User: The target is a nuclear transport factor 2 family protein from Alphaproteobacteria.

Target sequence: MADTDKELIVATVTDYMEGIRDGDGARIAHAFYSSVNLNSLDADGNLVLTPRSALEAMANSGTLPPNCSEITHIEINNDMALVKVIIDLPTLHYHDLLTLLRLNVGWKIVSKTYTTINK

Starting nanobody, numbered sequentially along the chain: QVQLQESGGGLVQPGGSLRLSCAASGFTFSDYDMSWVRQAPGEGREWVSYINGSGTIKYYADSVKGRFTIARDNVKNTLYLLMDSLKSDDTAVYYCARANPDMLFPWFPSGADVWGQGTQVTVSS

Predicted complex (target, then binder):
């Protein structure tokens, strides 16, 4: 039985979300294309590029704070998707925009851009 | 007043070595995790290395692993970055940064709450 594109996209994003929740760098690595940066701004508005490998290392270190997350939006256009995720922490939320492409090896996250919003 | 001040940058040939220092003041240094972050001309800030408060846990970006060593001296309130086998791609302004423990990713550039002014490292043939 073949899963729908939506089911496959949700499975990929779930690897990311649960990788963060559980400190599992391998699940994070599985969700992303290999050479992806995480894009954000610092407090002065400068572009910050964080390689995926840094996120994997931090997850595997067991030092991530308690967190949970949910998908708040999925938009699918042919072989491309946009997924929004909110990650909840004690004092703030992360708001992720994830873009995915249907590669030969499956749906992968090819871009993450995010910001934080204080509670 | 909380301050971080980097020093030790300079011009060096490929294959050379440098030791960067970051003097911390105005806070209990040993209570905070610290990072080194760099910014090449025209690029965003790139995380380089992380060390926890006690100095027992260290991480490195893949691009510097095996060549750079992070260390701290909690008696002297100083963070260090020992850079060996320097390459032209290492040319950047290097910042030390204090981690904000409230962030999901406290040791990444977006998770720092105090920054130094930076020190220039130039690797040229």
């Amino acid at each position: 039985m073949a899963d729908t594109d939506k089911e496959l996209i949700v499975a990929t994003v779930t690897d990311y979300m649960e990788g963060i929740r559980d400190g599992d760098g391998a699940r994070i690595a599985h969700a992303f294309y290999s050479s992806v940066n995480l894009n954000s701004l610092d407090a002065d508005g400068n572009l910050v590029l964080t390689p995926r490998s840094a996120l994997e290392a931090m997850a595997n270190s067991g030092t991530l704070p308690p967190n949970c997350s949910e998908i708040t939006h999925i938009e699918i256009n042919n072989d491309m998707a946009l997924v929004k995720v909110i990650i909840d922490l004690p004092t703030l939320h992360y708001h992720d925009l994830l873009t995915l492409l249907r590669l030969n090896v499956g749906w992968k996250i090819v871009s993450k851009t995010y910001t934080t919003i204080n509670k | 007043q909380v301050q971080l001040q980097e020093s030790g940058g300079g011009l060096v040939q490929p294959g050379g070595s440098l030791r960067l220092s970051c003097a911390a003041s105005g806070f209990t240094f040993s209570d905070y995790d610290m990072s080194w972050v760099r910014q090449a001309p025209g690029e965003g800030r790139e995380w380089v290395s992380y060390i926890n408060g006690s100095g027992t846990i260290k991480y490195y970006a893949d691009s510097v692993k095996g060549r750079f060593t992070i260390a701290r001296d909690n008696v002297k309130n100083t963070l260090y970055l020992l850079m060996d086998s320097l390459k032209s791609d290492d040319t950047a302004v290097y910042y030390c940064a204090r981690a904000n423990p409230d962030m999901l990713f406290p040791w990444f550039p977006s998770g720092a709450d105090v920054w130094g002014q930076g020190t220039q490292v130039t690797v040229s043939s």

All structures and effects on binding here are a prediction model's presumably reasonable guesses, not measurements.

What do the binder edits D102->R, W107->F and F108->Y do as a first step?

Model: The modelled interaction gets weaker. In the parent's CDR3 loop, D102 grazes target L89 and T91, W107 lies against A57 and M58, and F108 nestles among T50, A54, L55 and M58. The variant cannot be placed reliably, so the cause is unclear. The starting design remains the parent.

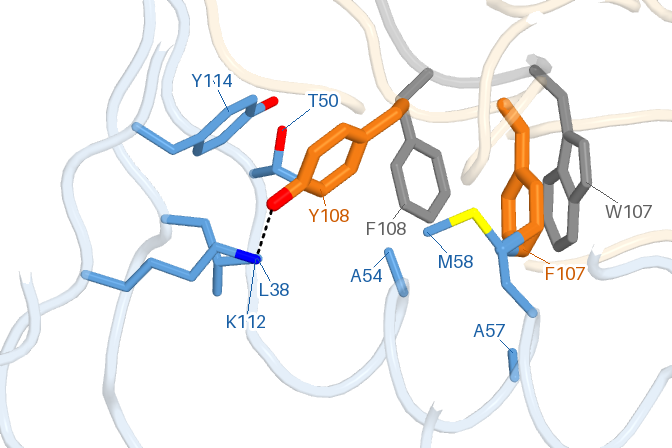
Binder edits F108->Y and W107->F near target T50, A54, A57 and M58, with old side chains gray, new ones orange and target residues blue. Only one of the repeated predictions is pictured each time, with dashes for its possible hydrogen bonds; the discussion ignores those that don't recur across predictions.

User: What about Y59->R, W107->S and F108->L?

Model: Predicted binding is about the same, and the parent stays. Y59, in CDR2, rests against target A57 and S61, beside the helical surface covered by binder W107 and F108. Losing all three rings without a clear penalty suggests that they are not indispensable, though the variant's position is too uncertain to show what replaces their contacts.

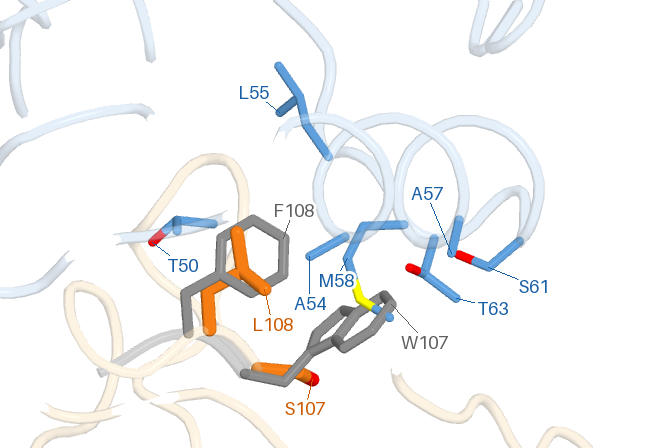
Binder edits F108->L and W107->S near target T50, A54, A57 and M58.

User: And F108->Y alone?

Model: That design is less likely to bind, by the model. Tyrosine adds a hydroxyl to a ring sitting in the largely nonpolar patch around target A54, L55 and M58. No dependable arrangement emerges, but crowding or burial of that polar group is a plausible cause, and may also contribute in the first step.

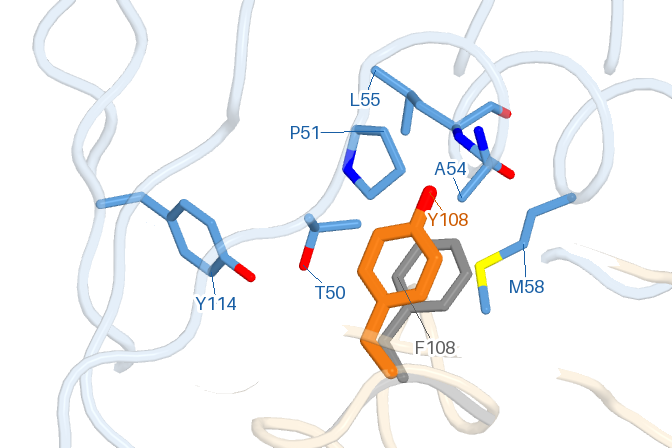
Binder edit F108->Y near target T50, A54, L55 and M58.

User: How do Y59->T, M103->I and F105->V fare?

Model: They weaken the modelled interaction. In the parent's CDR3, M103 touches target L92, while F105 reaches I20, L55, M58, L64 and Y94. Valine may leave that hydrophobic pocket underfilled, but the new contacts are uncertain, and its effect cannot be separated from those of the other edits.

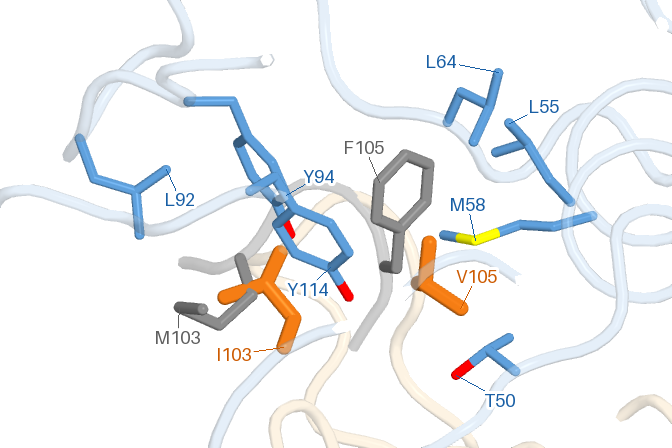
Binder edits F105->V and M103->I near target L55, M58, L64, L92 and Y94.

User: What does F108->L do by itself?

Model: The modelled interaction holds about level. Leucine keeps contact with target T50 and M58 while giving up A54 and L55. Compared with the tyrosine result, this suggests that nonpolar character matters more here than an aromatic ring. The edit is not carried forward.

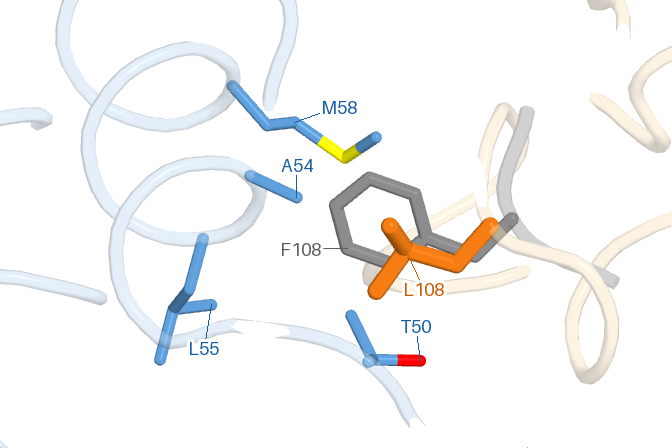
Binder edit F108->L near target T50, A54, L55 and M58.

User: And Y59->L by itself?

Model: By the model, binding is about as likely as before. Leucine still meets target A57 but loses S61, and elsewhere a backbone hydrogen bond appears between binder F105 and target Y94. These changes may offset each other or simply matter little. The parent keeps Y59.

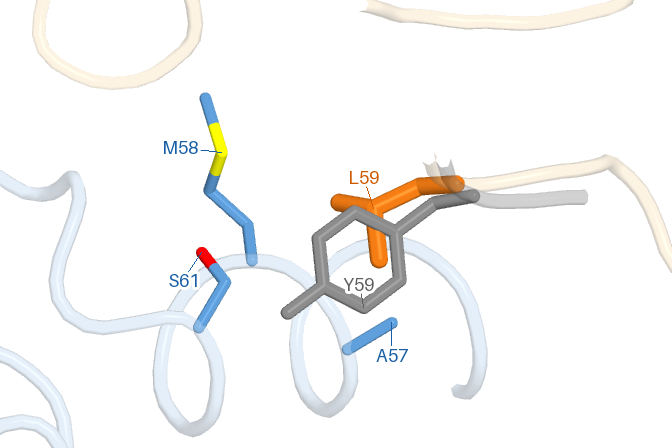
Binder edit Y59->L near target A57, M58 and S61.

User: What happens with M103->Y, L104->I and P109->L?

Model: The predicted interaction weakens. The parent's L104 fits among target I20, P65, N67, I87, L89 and Y94, with a backbone hydrogen bond to Y94, and its P109 leans on V48. Moving the branch point at 104 or removing proline's constraint could distort CDR3, though there is no trustworthy placement of the variant to confirm either.

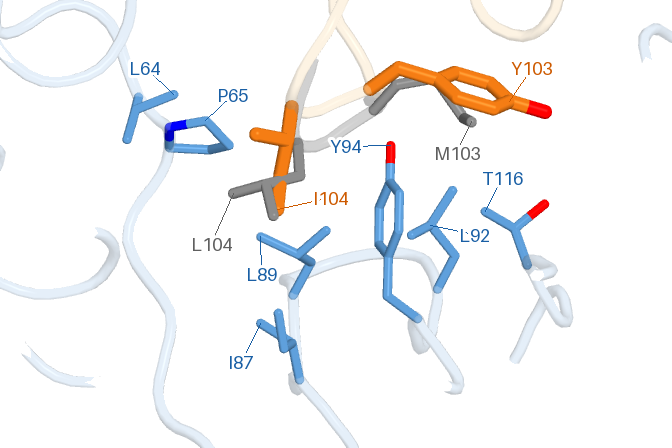
Binder edits L104->I and M103->Y near target P65, I87, L89, L92 and Y94.

User: How about D102->Y, M103->F and P109->V?

Model: Binding becomes less likely, by the model. Aromatic rings replace side chains lying by target L89, T91 and L92, and valine replaces the proline against target V48. Where they settle is unresolved, but adding hydrophobic bulk in this combination does not appear to help.

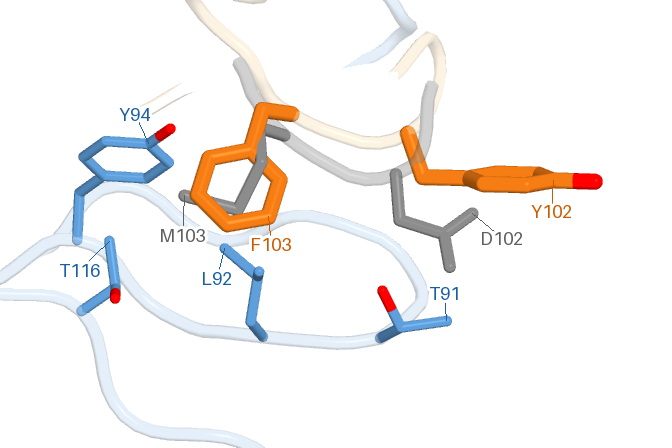
Binder edits M103->F and D102->Y near target T91, L92 and Y94.

User: Suppose the step is L104->Y, F105->V and S110->Y?

Model: The modelled interaction is weaker. The parent's S110, in CDR3, hydrogen bonds to target Y114, while its L104 and F105 both adjoin target Y94. Enlarging 104 and 110 while shrinking 105 plausibly spoils the shape match, although the model settles on no clear arrangement.

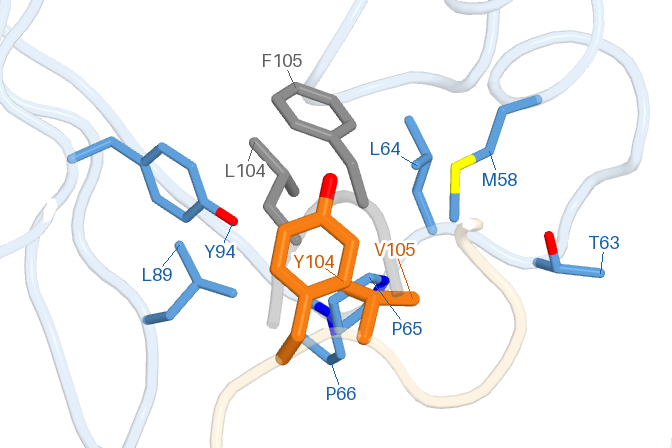
Binder edits L104->Y and F105->V, laid onto the parent's pose, near target M58, L64, P65, L89 and Y94.

User: What comes of D102->W, F105->V and P106->V?

Model: This variant is less likely to bind, by the model. The parent's P106 touches target M58 and may hold the loop in shape beside F105. The new contacts cannot be read with confidence. Every variant with F105->V fares worse, which fits a need for a large side chain there, but none isolates it.

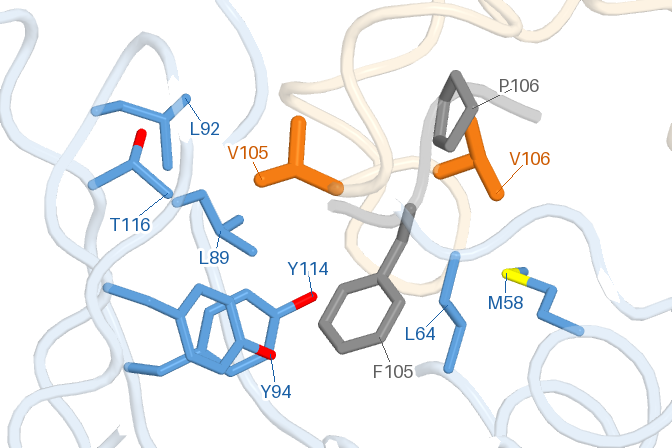
Binder edits F105->V and P106->V near target M58, L64 and Y94.

User: And D102->I, M103->W and P109->R?

Model: Predicted binding gets weaker. The edits remove a negative charge near target T91, add a bulky ring by L92, and put a flexible, positive side chain where proline meets the nonpolar V48. Any of these could be unfavorable, and the variant's uncertain placement leaves the question open.

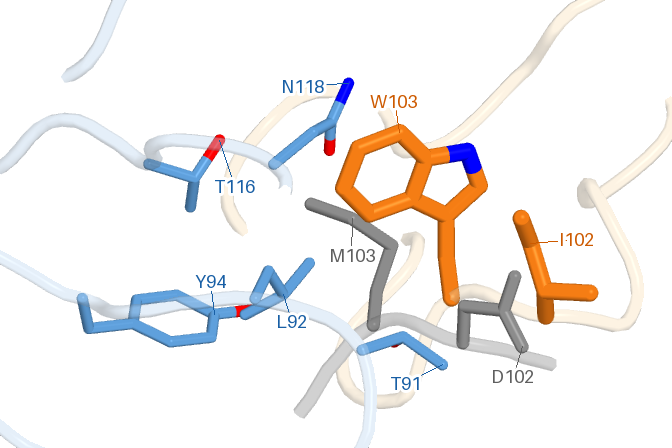
Binder edits M103->W and D102->I near target T91, L92 and Y94.

User: What does the single edit L104->V do?

Model: It weakens the modelled interaction. Valine is still hydrophobic, but it is shorter and branches closer to the backbone. Its contacts are unresolved, so it is only an inference that leucine's reach and shape are needed among target P65, I87, L89 and Y94. The isoleucine and tyrosine variants are consistent with that reading.

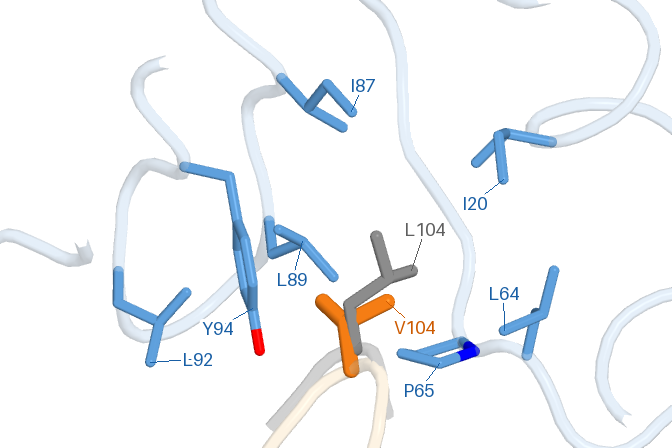
Binder edit L104->V near target I20, P65, I87, L89 and Y94.

User: What about M103->A, F105->Y and S110->D?

Model: The modelled interaction gets much stronger, and this design becomes the parent. Y105 keeps the ring contacts with target L55, M58, L64 and Y94, loses I20, and gains contact with Y114 and a hydrogen bond to K112. Its hydroxyl seems to find a polar partner within an otherwise hydrophobic pocket.

D110 retains serine's hydrogen bond to target Y114, lies against that ring, and adds a hydrogen bond to target S40. A103 only brushes target L92 and its neighbors. Elsewhere, binder W107 gains a hydrogen bond to target T63, and binder L104 loses target I20. The added polar bonds are a plausible explanation, but no single edit can take the credit.

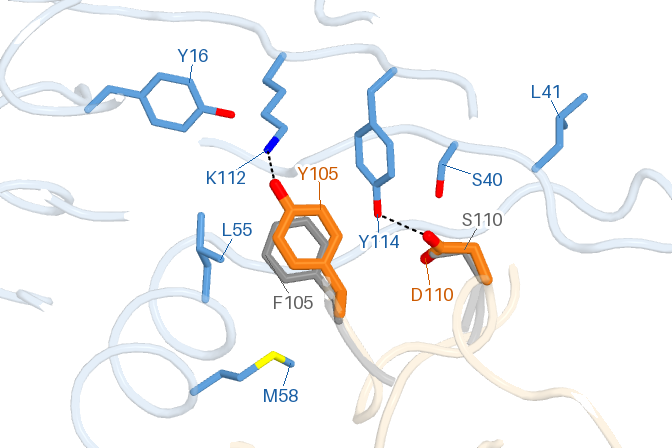
Binder edits F105->Y and S110->D near target S40, L55, M58, K112 and Y114.

User: On that parent, what do D102->E, A103->S and D110->T do?

Model: They make binding much less likely, by the model. E102 and S103 turn glancing contacts into hydrogen bonds with target T91 and Y94, respectively. T110 keeps the bond to target Y114 and touches V48 but loses S40, while binder Y105 loses target L64. The new bonds apparently fail to make up for the losses, so where a hydrogen bond forms seems to matter.

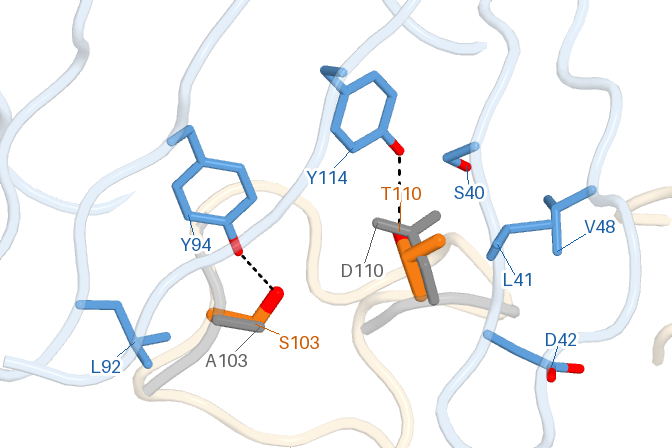
Binder edits D110->T and A103->S near target S40, V48, Y94 and Y114.

User: How do Y59->Q, Y105->M and D110->F turn out?

Model: The predicted interaction is far weaker. The parent's Y59 touches target S61, its Y105 bonds to K112, and its D110 bonds to S40 and Y114. The variant has no reliable placement, but methionine and phenylalanine lack the oxygen atoms that make those bonds, which may explain the drop.

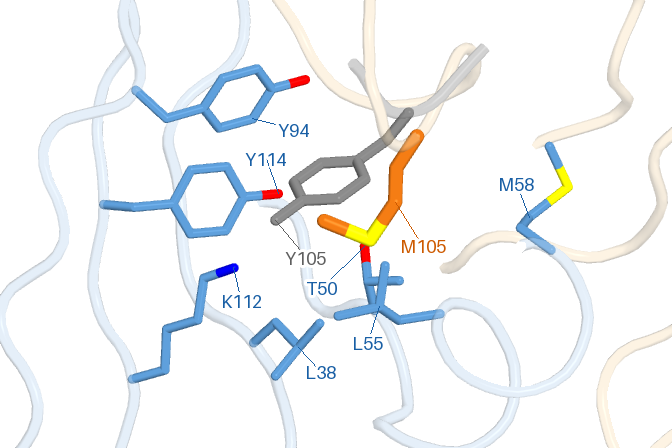
Binder edit Y105->M near target L55, M58, Y94, K112 and Y114.

User: What is the effect of I57->K in the binder?

Model: The design is more likely to bind, by the model, and becomes the parent. This CDR2 position makes no consistent contact with the target as either isoleucine or lysine. A hydrophobic side chain gives way to a charged one, but the contacts do not explain the gain.

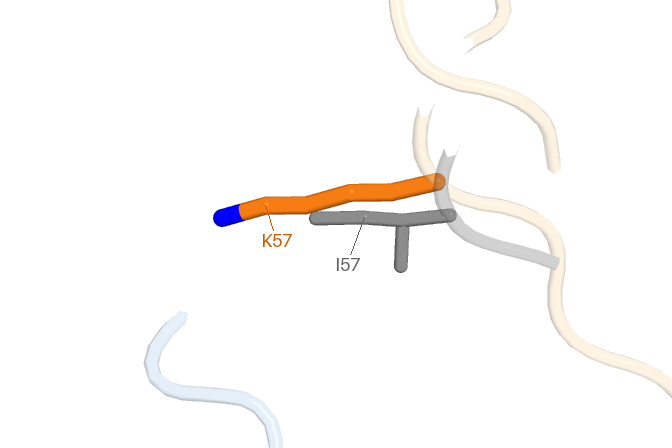
Binder edit I57->K, with no target residue close enough to be drawn.

User: And A99->G, D102->E and D110->G?

Model: The modelled interaction weakens greatly. Position 99, in CDR3, has no lasting target contact before or after, and E102 again bonds to target T91. G110 has no side chain to reach target S40 or Y114, and both contacts vanish. That loss is a likely contributor, although the glycines could also loosen the loop, and E102 is not tested alone.

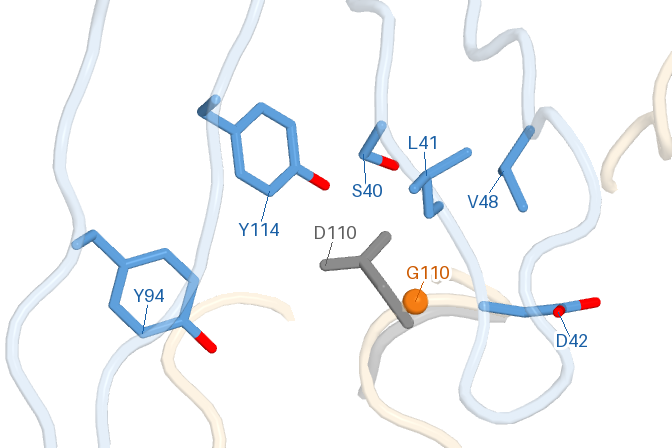
Binder edit D110->G near target S40, V48 and Y114.

User: What does D110->E do?

Model: It makes binding less likely, by the model. Glutamate keeps the charge and the hydrogen bond to target Y114, but now touches S40 without bonding to it. This isolated edit suggests that aspartate's shorter length positions the carboxylate for both partners. Serine, threonine and glycine here also lack the S40 bond. The parent keeps D110.

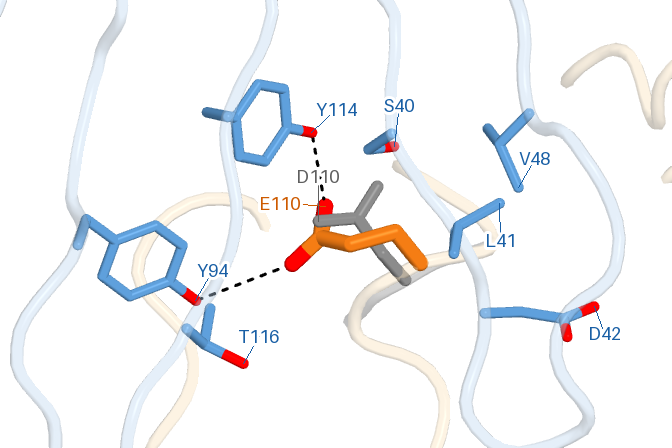
Binder edit D110->E near target S40, V48 and Y114.

User: Which design comes out best overall?

Model: The one carrying I57->K, M103->A, F105->Y and S110->D. Its modelled interaction is much stronger than the starting design's, and its interface is predicted with confidence.

Its sequence is: QVQLQESGGGLVQPGGSLRLSCAASGFTFSDYDMSWVRQAPGEGREWVSYINGSGTKKYYADSVKGRFTIARDNVKNTLYLLMDSLKSDDTAVYYCARANPDALYPWFPDGADVWGQGTQVTVSS

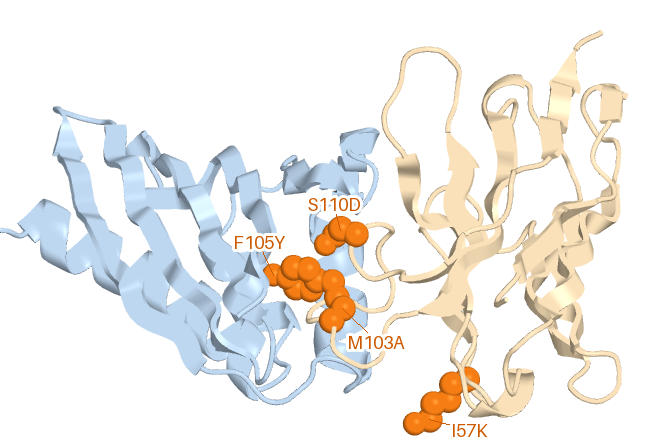
The whole final complex, with the target pale blue, the binder pale orange and the side chains that differ from the start as orange spheres.

User: What does this target want from a binder?

Model: The predictions favor a CDR3 that combines hydrophobic fit with precisely placed polar groups. That means leucine at 104 against target P65, I87, L89 and Y94, tyrosine at 105 filling the neighboring pocket and bonding to K112, and aspartate at 110 bridging S40 and Y114. At 108, a nonpolar phenylalanine or leucine suits the patch by target T50 and M58.

Around these, binder P106 and P109 meet target M58 and V48, and binder W107 covers A57, M58 and S61 while bonding to T63, though none is edited alone. In the unedited framework, R45 forms a salt bridge with target D42 and backbone hydrogen bonds with L47 and L49, W47 touches target A54, and D62 bonds to target S53. Binder position 59 tolerates leucine, alanine suffices at 103, and lysine is favored at 57 for reasons that remain unclear.

The predictions argue against shortening L104, adding a hydroxyl at 108 or lengthening D110. With less certainty, since the edits come in groups, they also disfavor losing the ring at 105, replacing the prolines and loading 102 and 103 with bulky side chains.